Biochemist: A phenylalanine sits on a helix in the site we are looking at. What protein is it part of, and what are the starting sequences?

The target is the GIY-YIG domain of UvrABC system protein C from Dichelobacter nodosus: TLSGVYQMRDQNGTVLYVGKAKNLRQRLSHYFQKTGLSVKTRALMRAVYDIQTTSTPTEAEALLLENNLIKQYQPKFNI

The binder is a nanobody, numbered sequentially along its chain: QVQLVESGGGLVRTGGSLRLSCAASGSSLKMRISKWYRQAPGLQREWIATILGSGSVIYASSVEGRFTGSRENEETVYLYLNNLEPEDTAVYYCEVLDIVEDRYYWGQGTQVTVSS

Predicted complex (target, then binder):
């Protein structure tokens, strides 16, 4: 029910991917269901060690935060 | 060769608690991401929780606040089931993705039955 941003990190703490969602729980559940994962997404999940979430009051704030985190970390799985 | 074994199921009354265990053996497999699913007769399999390598847990909304996952080590995880309801009756499965071989491993499941 909360909008926000998530950061997927590897075992060394490196940010692999930054994403946003209108509903963080629903978006993250998608990654753990078996079907529909692309080759790139499977490679991402192979490397993921932890997922950090940050809730935001609005979707606009989630978008801004996502953009800032992508600029900051330039994660290799974000295009 | 990887073997996953779920255990800890049983018959409990409504409101009861159980601890499920999932243990992996095999020289190459470590539980970096492990998932719990359940399947009741006649229903589709339902994802209920994911335990990350860090020990952090992501829950399905249907079980949030009642179930707690934890990681003991790279080979064993637990799922604590609290405040059980008859609707929680199902076979509970542990699943691990082996990302080197790009395949899933499943145990045989453990039956949880919640009586009213």
């Amino acid at each position: 029910t909360l909008s926000g941003v998530y950061q997927m990190r590897d075992q060394n703490g490196t940010v692999l991917y930054v994403g946003k969602a209108k509903n963080l729980r629903q978006r993250l559940s998608h990654y753990f269901q078996k079907t529909g994962l692309s080759v790139k997404t499977r490679a991402l999940m192979r490397a993921v060690y932890d997922i950090q979430t940050t809730s935001t009051p609005t979707e606009a704030e989630a978008l801004l935060l996502e953009n800032n985190l992508i600029k900051q970390y330039q994660p290799k799985f974000n295009i | 060769q990887v073997q996953l074994v779920e255990s800890g199921g049983g018959l409990v009354r409504t409101g009861g608690s159980l601890r499920l265990s999932c243990a992996a053996s095999g020289s190459s497999l470590k539980m970096r991401i492990s998932k719990w699913y359940r399947q009741a007769p006649g229903l589709q399999r339902e994802w209920i929780a994911t335990i990350l390598g860090s020990g952090s847990v992501i829950y399905a909304s249907s079980v949030e606040g009642r179930f707690t996952g934890s990681r003991e080590n790279e080979e064993t995880v637990y799922l604590y089931l609290n405040n059980l309801e008859p609707e929680d009756t199902a076979v509970y499965y542990c699943e691990v993705l082996d990302i080197v071989e790009d395949r899933y491993y499943w145990g045989q499941g453990t039956q949880v039955t919640v009586s009213s």

Structural biologist: That is the target's F32, with helical residues L28 and R46 and a strand including Y49, D50 and I51 also in the site. All structures and binding effects here are computed predictions, not experimental findings. Each trial modifies the best binder so far, the parent.

Biochemist: What comes of T to P at position 50 with I to S at position 58?

Structural biologist: The pair is predicted to weaken binding greatly, leaving no reliable pose. Both original CDR2 side chains lie against the target's F32, and I58 also meets its L28. Serine probably gives too little nonpolar cover, and proline may distort the backbone.

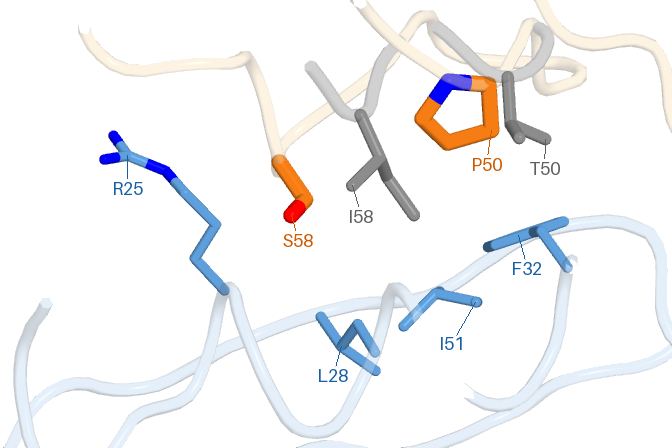
T to P at position 50 and I to S at position 58 near target L28 and F32, with old side chains gray, new ones orange and target residues blue. Only one of the repeated predictions is pictured each time, with dashes for its possible hydrogen bonds; the text goes by what most predictions agree on, which may be fewer bonds.

Biochemist: And T to L at position 50, G to M at position 53 and D to L at position 102?

Structural biologist: This ranks far lower, with no dependable placement. Leucine may crowd the target's F32 where threonine fits, but methionine also replaces a glycine whose backbone bonds to target Y49, so the cause is unclear.

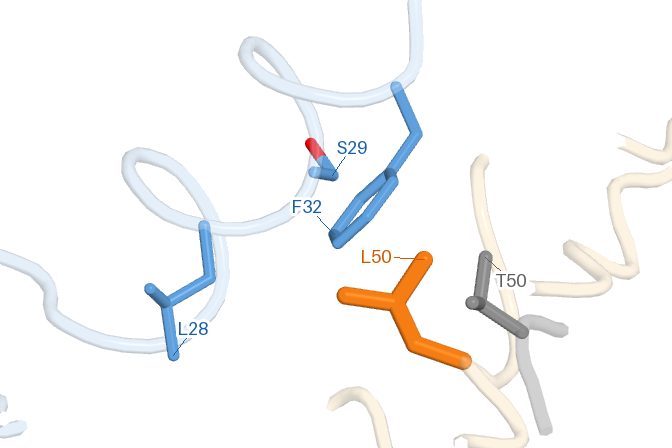
T to L at position 50 beside target L28, S29 and F32.

Biochemist: What about S to R at position 56 with I to A at position 99?

Structural biologist: It is predicted to bind better and becomes the parent. Serine hydrogen-bonds to the target's D50; the longer, positive arginine forms a salt bridge there and reaches the backbone of target I51. That plausibly explains the gain, though CDR3 position 99 changes too, losing a faint contact with target R46.

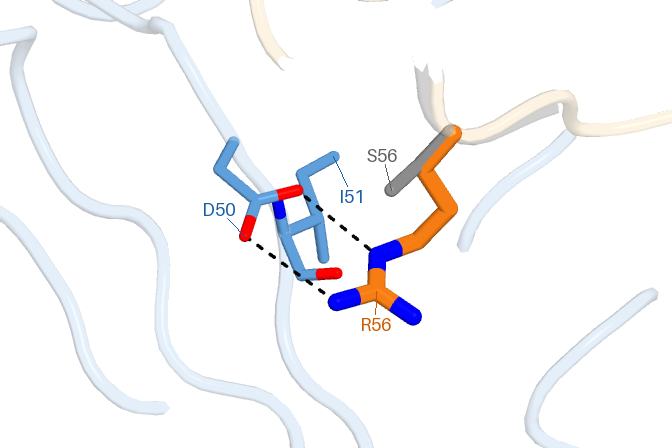
S to R at position 56 beside target D50 and I51.

Biochemist: How do T to V at position 50 and G to R at position 53 fare?

Structural biologist: They rank lower. Valine still touches the target's F32, while arginine rests against target Y49 without glycine's backbone bonds. The binder's W47 also leaves F32, and its L97 and D102 lose contacts with target R46, suggesting a shifted fit.

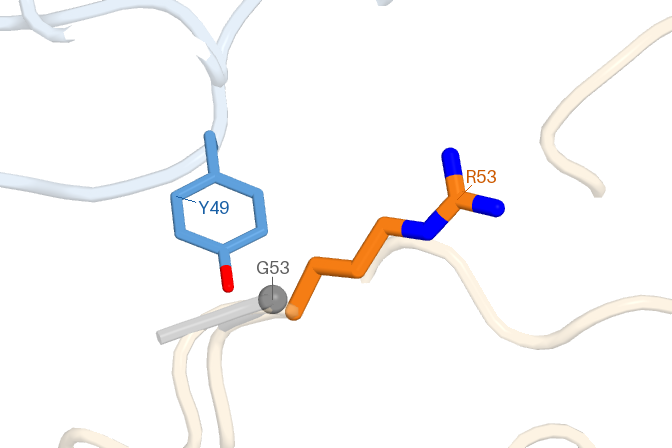
G to R at position 53 beside target Y49.

Biochemist: Take I to P at position 33, S to D at position 54 and Y to R at position 104.

Structural biologist: Predicted binding is much worse, and the pose is uncertain. The binder's S54 hydrogen-bonds to target D50, and its Y104 leans on target R46. Both replacements bring like charges together, which probably repel, while proline may strain CDR1.

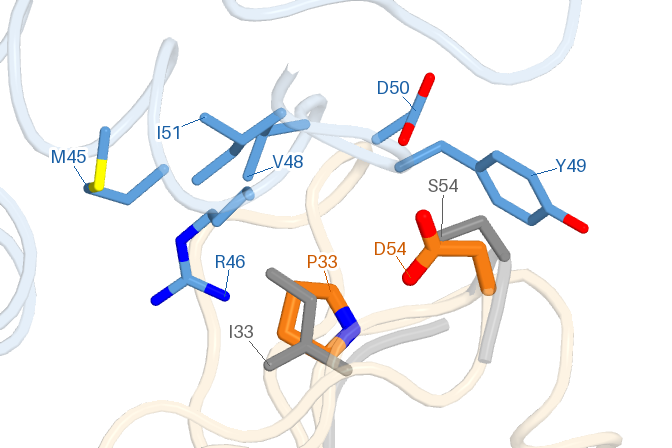
S to D at position 54 and I to P at position 33 near target M45, V48, Y49 and D50.

Biochemist: What follows from K to L at position 30, R to Y at position 32 and D to Q at position 102?

Structural biologist: A far lower rank, with no trustworthy pose. In the parent, R32 bonds to the backbone of target R46, and D102 makes a salt bridge with that same arginine. Neutral glutamine cannot keep the charge pairing, and tyrosine may miss the backbone. The binder's K30 hardly contacts the target.

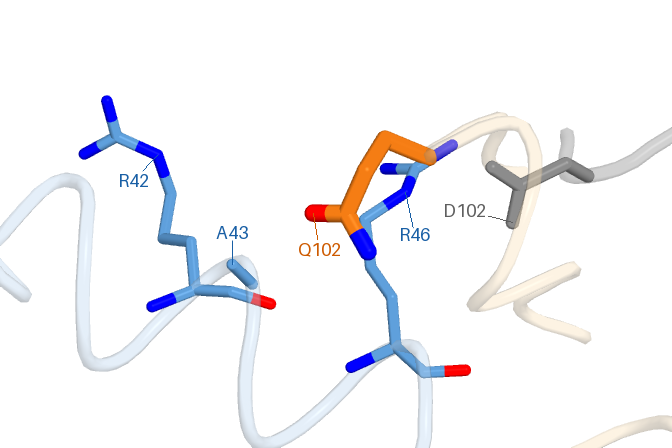
D to Q at position 102, overlaid on the parent's pose, near target R42, A43 and R46.

Biochemist: And L to H at position 52 with D to Q at position 102?

Structural biologist: This is predicted to bind far worse, with no clear docking position. Leucine nestles against the target's D50 and I51, where a polar ring may fit poorly. The charge facing target R46 also goes, so either replacement could be responsible.

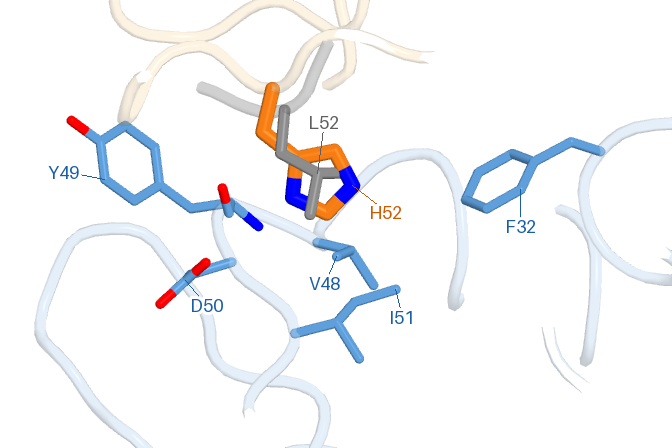
L to H at position 52, overlaid on the parent's pose, near target F32, D50 and I51.

Biochemist: What about R to K at position 32, I to L at position 33 and G to T at position 53?

Structural biologist: Together they are predicted to strengthen binding, giving a new parent. Lysine keeps the bond to the backbone of target R46, and leucine remains peripheral. Threonine trades glycine's backbone bonds for contact with target Y49. Arginine makes a similar trade in a design that ranks lower, so these contacts do not readily explain the gain.

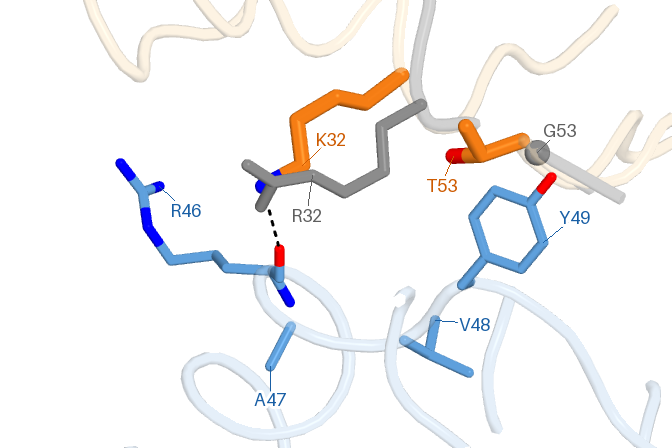
R to K at position 32 and G to T at position 53 near target R46 and Y49.

Biochemist: Then L to T at position 33 with T to H at position 53?

Structural biologist: That ranks higher, and both are carried forward. Histidine lies against the target's Y49 and restores backbone pairing with it, while threonine only grazes target V48. The binder's K32, I58 and Y104 gain contacts, though its Y37 and S54 lose some. Combining ring contact with backbone bonding may help, but histidine is not tested alone.

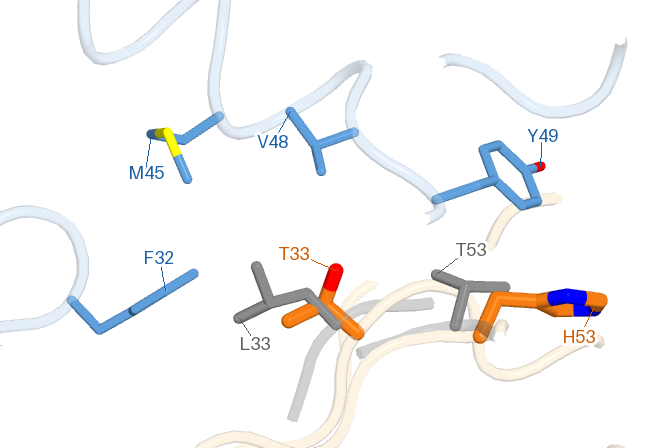
T to H at position 53 and L to T at position 33 near target V48 and Y49.

Biochemist: How about I to L at position 58 and Y to F at position 104?

Structural biologist: They are predicted to weaken binding sharply. Leucine keeps the target's F32 but loses its L28, while phenylalanine still meets target R46. Isoleucine's branching may suit that nonpolar patch better, although contacts shift elsewhere too and the size of the drop is hard to explain.

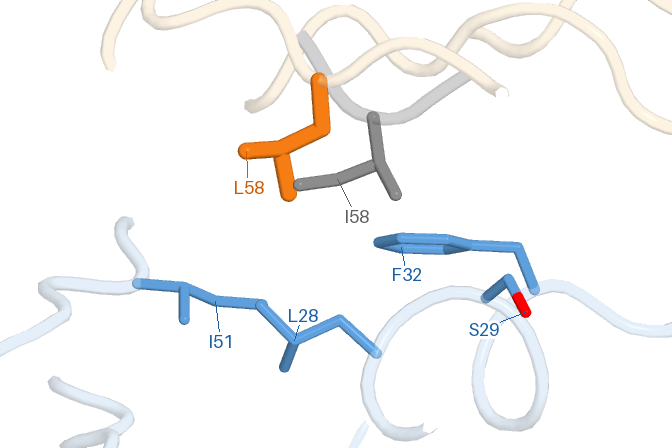
I to L at position 58 beside target L28 and F32.

Biochemist: What of R to E at position 56, L to A at position 97 and D to S at position 102?

Structural biologist: The design ranks far lower and has no convincing pose. R56 in this parent bonds to the backbone of target I51; glutamate cannot donate that bond and brings negative charge near target D50. The other replacements remove bulk and charge from around target R46.

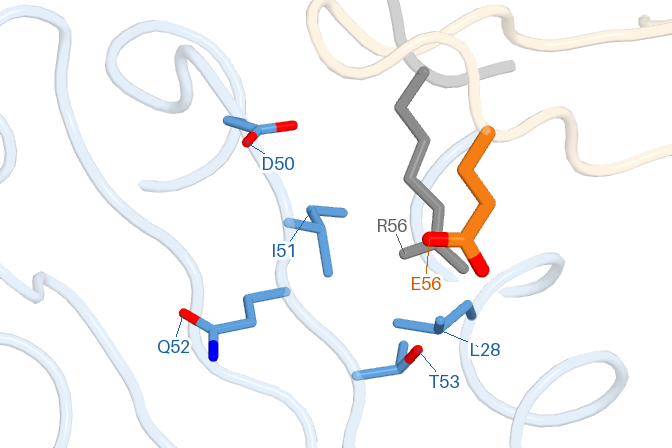
R to E at position 56 near target D50 and I51.

Biochemist: And H to L at position 53 with L to W at position 97?

Structural biologist: These are predicted to bind much worse. Leucine touches the target's Y49 without the backbone pairing, and tryptophan still touches target R46. The binder's K32 loses its hold on both, so the larger ring or the altered CDR2 may displace it.

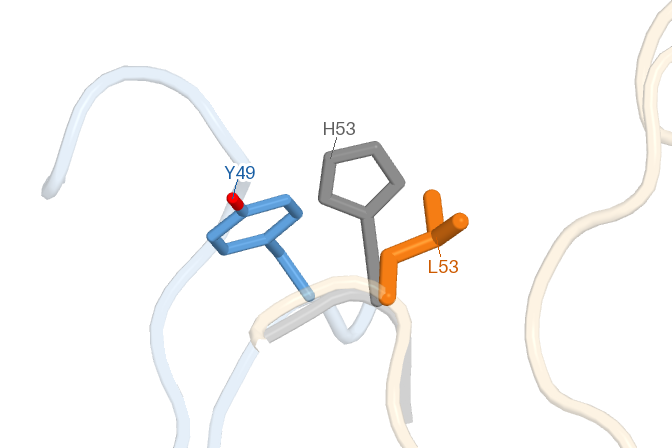
H to L at position 53 beside target Y49.

Biochemist: What happens with K to Y at position 32 and Y to Q at position 104?

Structural biologist: The variant ranks far lower. Lysine's contacts with target R46 and Y49 vanish, as does the old tyrosine's contact with R46, and neither new residue engages steadily. The binder's D102 also loses its backbone bond to R46, suggesting that these residues support one another.

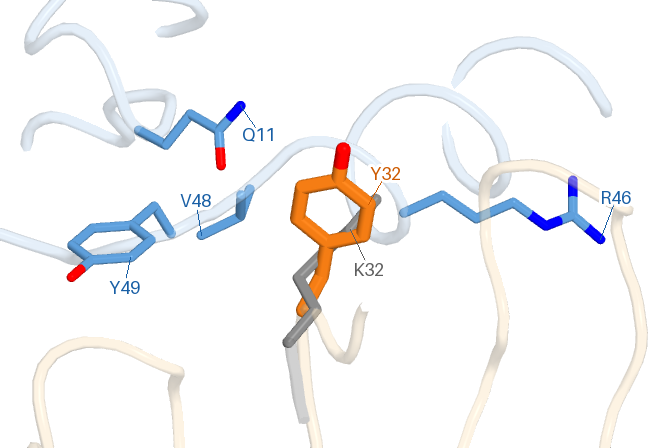
K to Y at position 32 near target R46 and Y49.

Biochemist: Consider T to Q at position 50, R to E at position 56 and I to L at position 58.

Structural biologist: They are predicted to weaken binding severely, leaving the placement unresolved. Glutamine puts a longer polar group by the target's F32, leucine reshapes the cover over it, and glutamate again approaches target D50. Any could contribute.

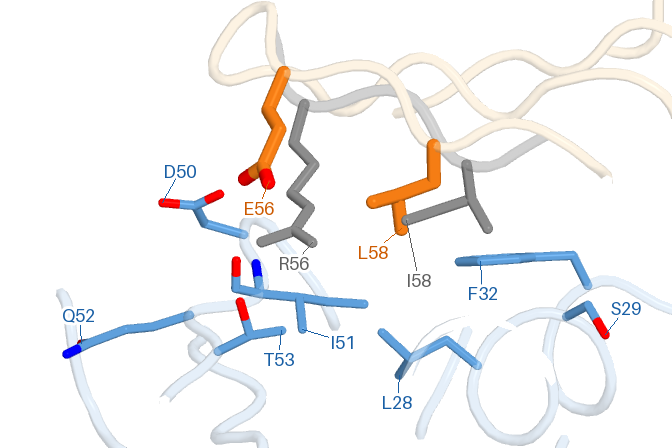
I to L at position 58 and R to E at position 56 near target L28, F32, D50 and I51.

Biochemist: What about L to F at position 52, S to T at position 54 and L to Y at position 97?

Structural biologist: That ranks much lower, without a credible pose. The binder's L52 fits against target F32, D50 and I51, its S54 against D50, and its L97 against R46. Every replacement adds bulk, so crowding is plausible.

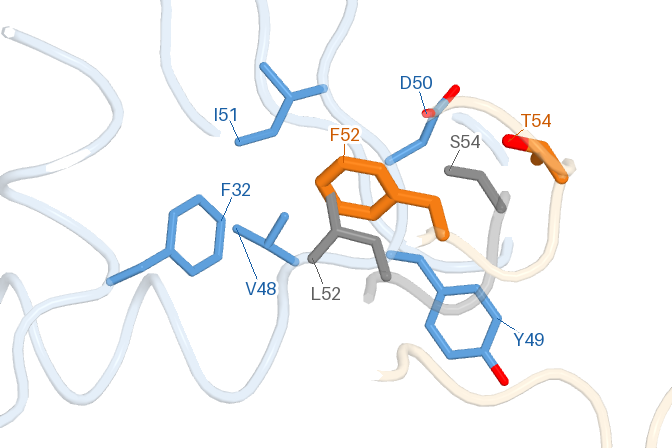
L to F at position 52 and S to T at position 54 near target F32, Y49, D50 and I51.

Biochemist: And L to E at position 52, Y to F at position 59 and D to V at position 102?

Structural biologist: Far worse binding is predicted, and no pose is secure. Glutamate would put charge between the target's nonpolar F32 and acidic D50, and valine removes the salt bridge to target R46. The binder's Y59 only brushes target S29.

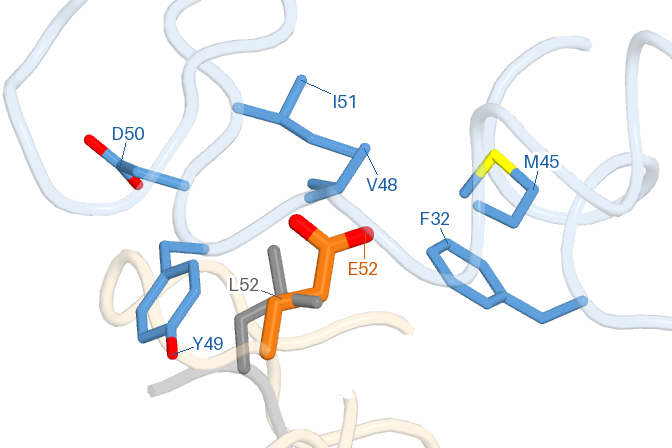
L to E at position 52, overlaid on the parent's pose, near target F32, D50 and I51.

Biochemist: How do S to N at position 54 and R to Q at position 56 compare?

Structural biologist: They rank far lower. Asparagine keeps the backbone pairing with target Y49 but loses serine's hydrogen bond to target D50. Glutamine still bonds to the backbone of target I51 but is uncharged. Together they probably leave D50 poorly partnered.

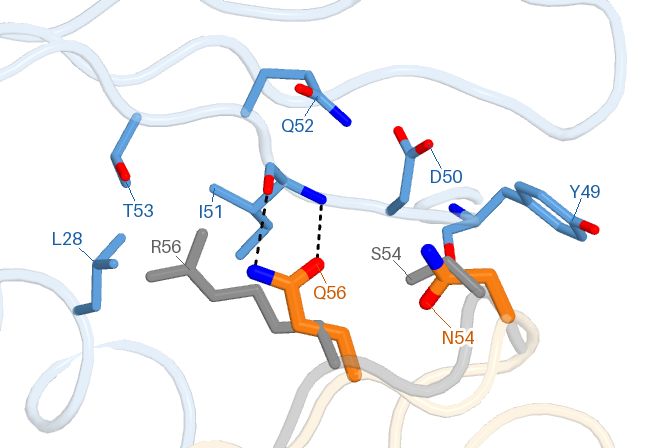
S to N at position 54 and R to Q at position 56 near target Y49, D50 and I51.

Biochemist: And K to H at position 32 with D to N at position 102?

Structural biologist: This is predicted to bind far worse. Histidine only skims the target's R46 and Y49, losing lysine's bond to the R46 backbone. Asparagine still hydrogen-bonds to R46 but forms no salt bridge, suggesting that reach and charge matter here.

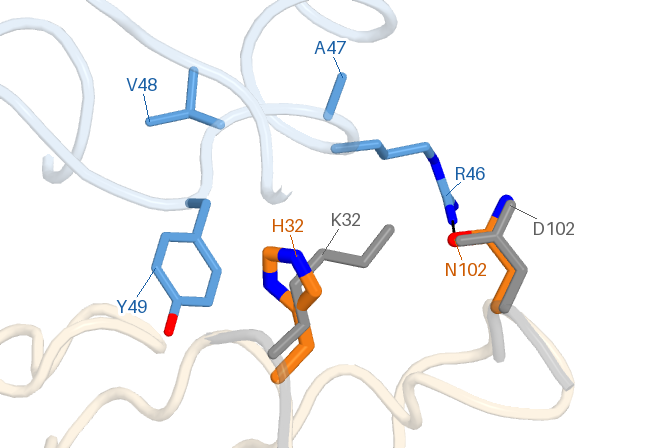
K to H at position 32 and D to N at position 102 near target R46 and Y49.

Biochemist: Which design is best overall?

Structural biologist: The parent carrying K32, T33, H53, R56 and A99. It ranks far higher than the start and has a confidently predicted interface: QVQLVESGGGLVRTGGSLRLSCAASGSSLKMKTSKWYRQAPGLQREWIATILHSGRVIYASSVEGRFTGSRENEETVYLYLNNLEPEDTAVYYCEVLDAVEDRYYWGQGTQVTVSS

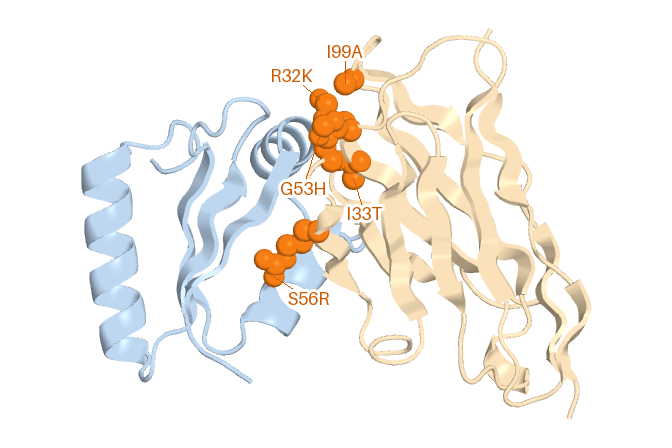
The final complex, with target pale blue, binder pale orange and side chains that differ from the start as orange spheres.

Biochemist: What does this target want from a binder?

Structural biologist: The predictions favor close cover of the target's F32 by the binder's framework W47, small T50 and nonpolar L52 and I58. Along the target's Y49 to I51 strand, they favor H53 and a small S54 pairing with the backbone, and a long, positive R56. Around target R46, they favor lysine's reach at binder position 32, negative charge at 102, and L97 and Y104 alongside. The binder's framework E64 adds a salt bridge to target R25.

They disfavor acids near target D50, rings at binder position 32, bulkier or charged residues at 52, and losing the charge at 102. Every trial combines replacements, so these individual preferences remain inferences.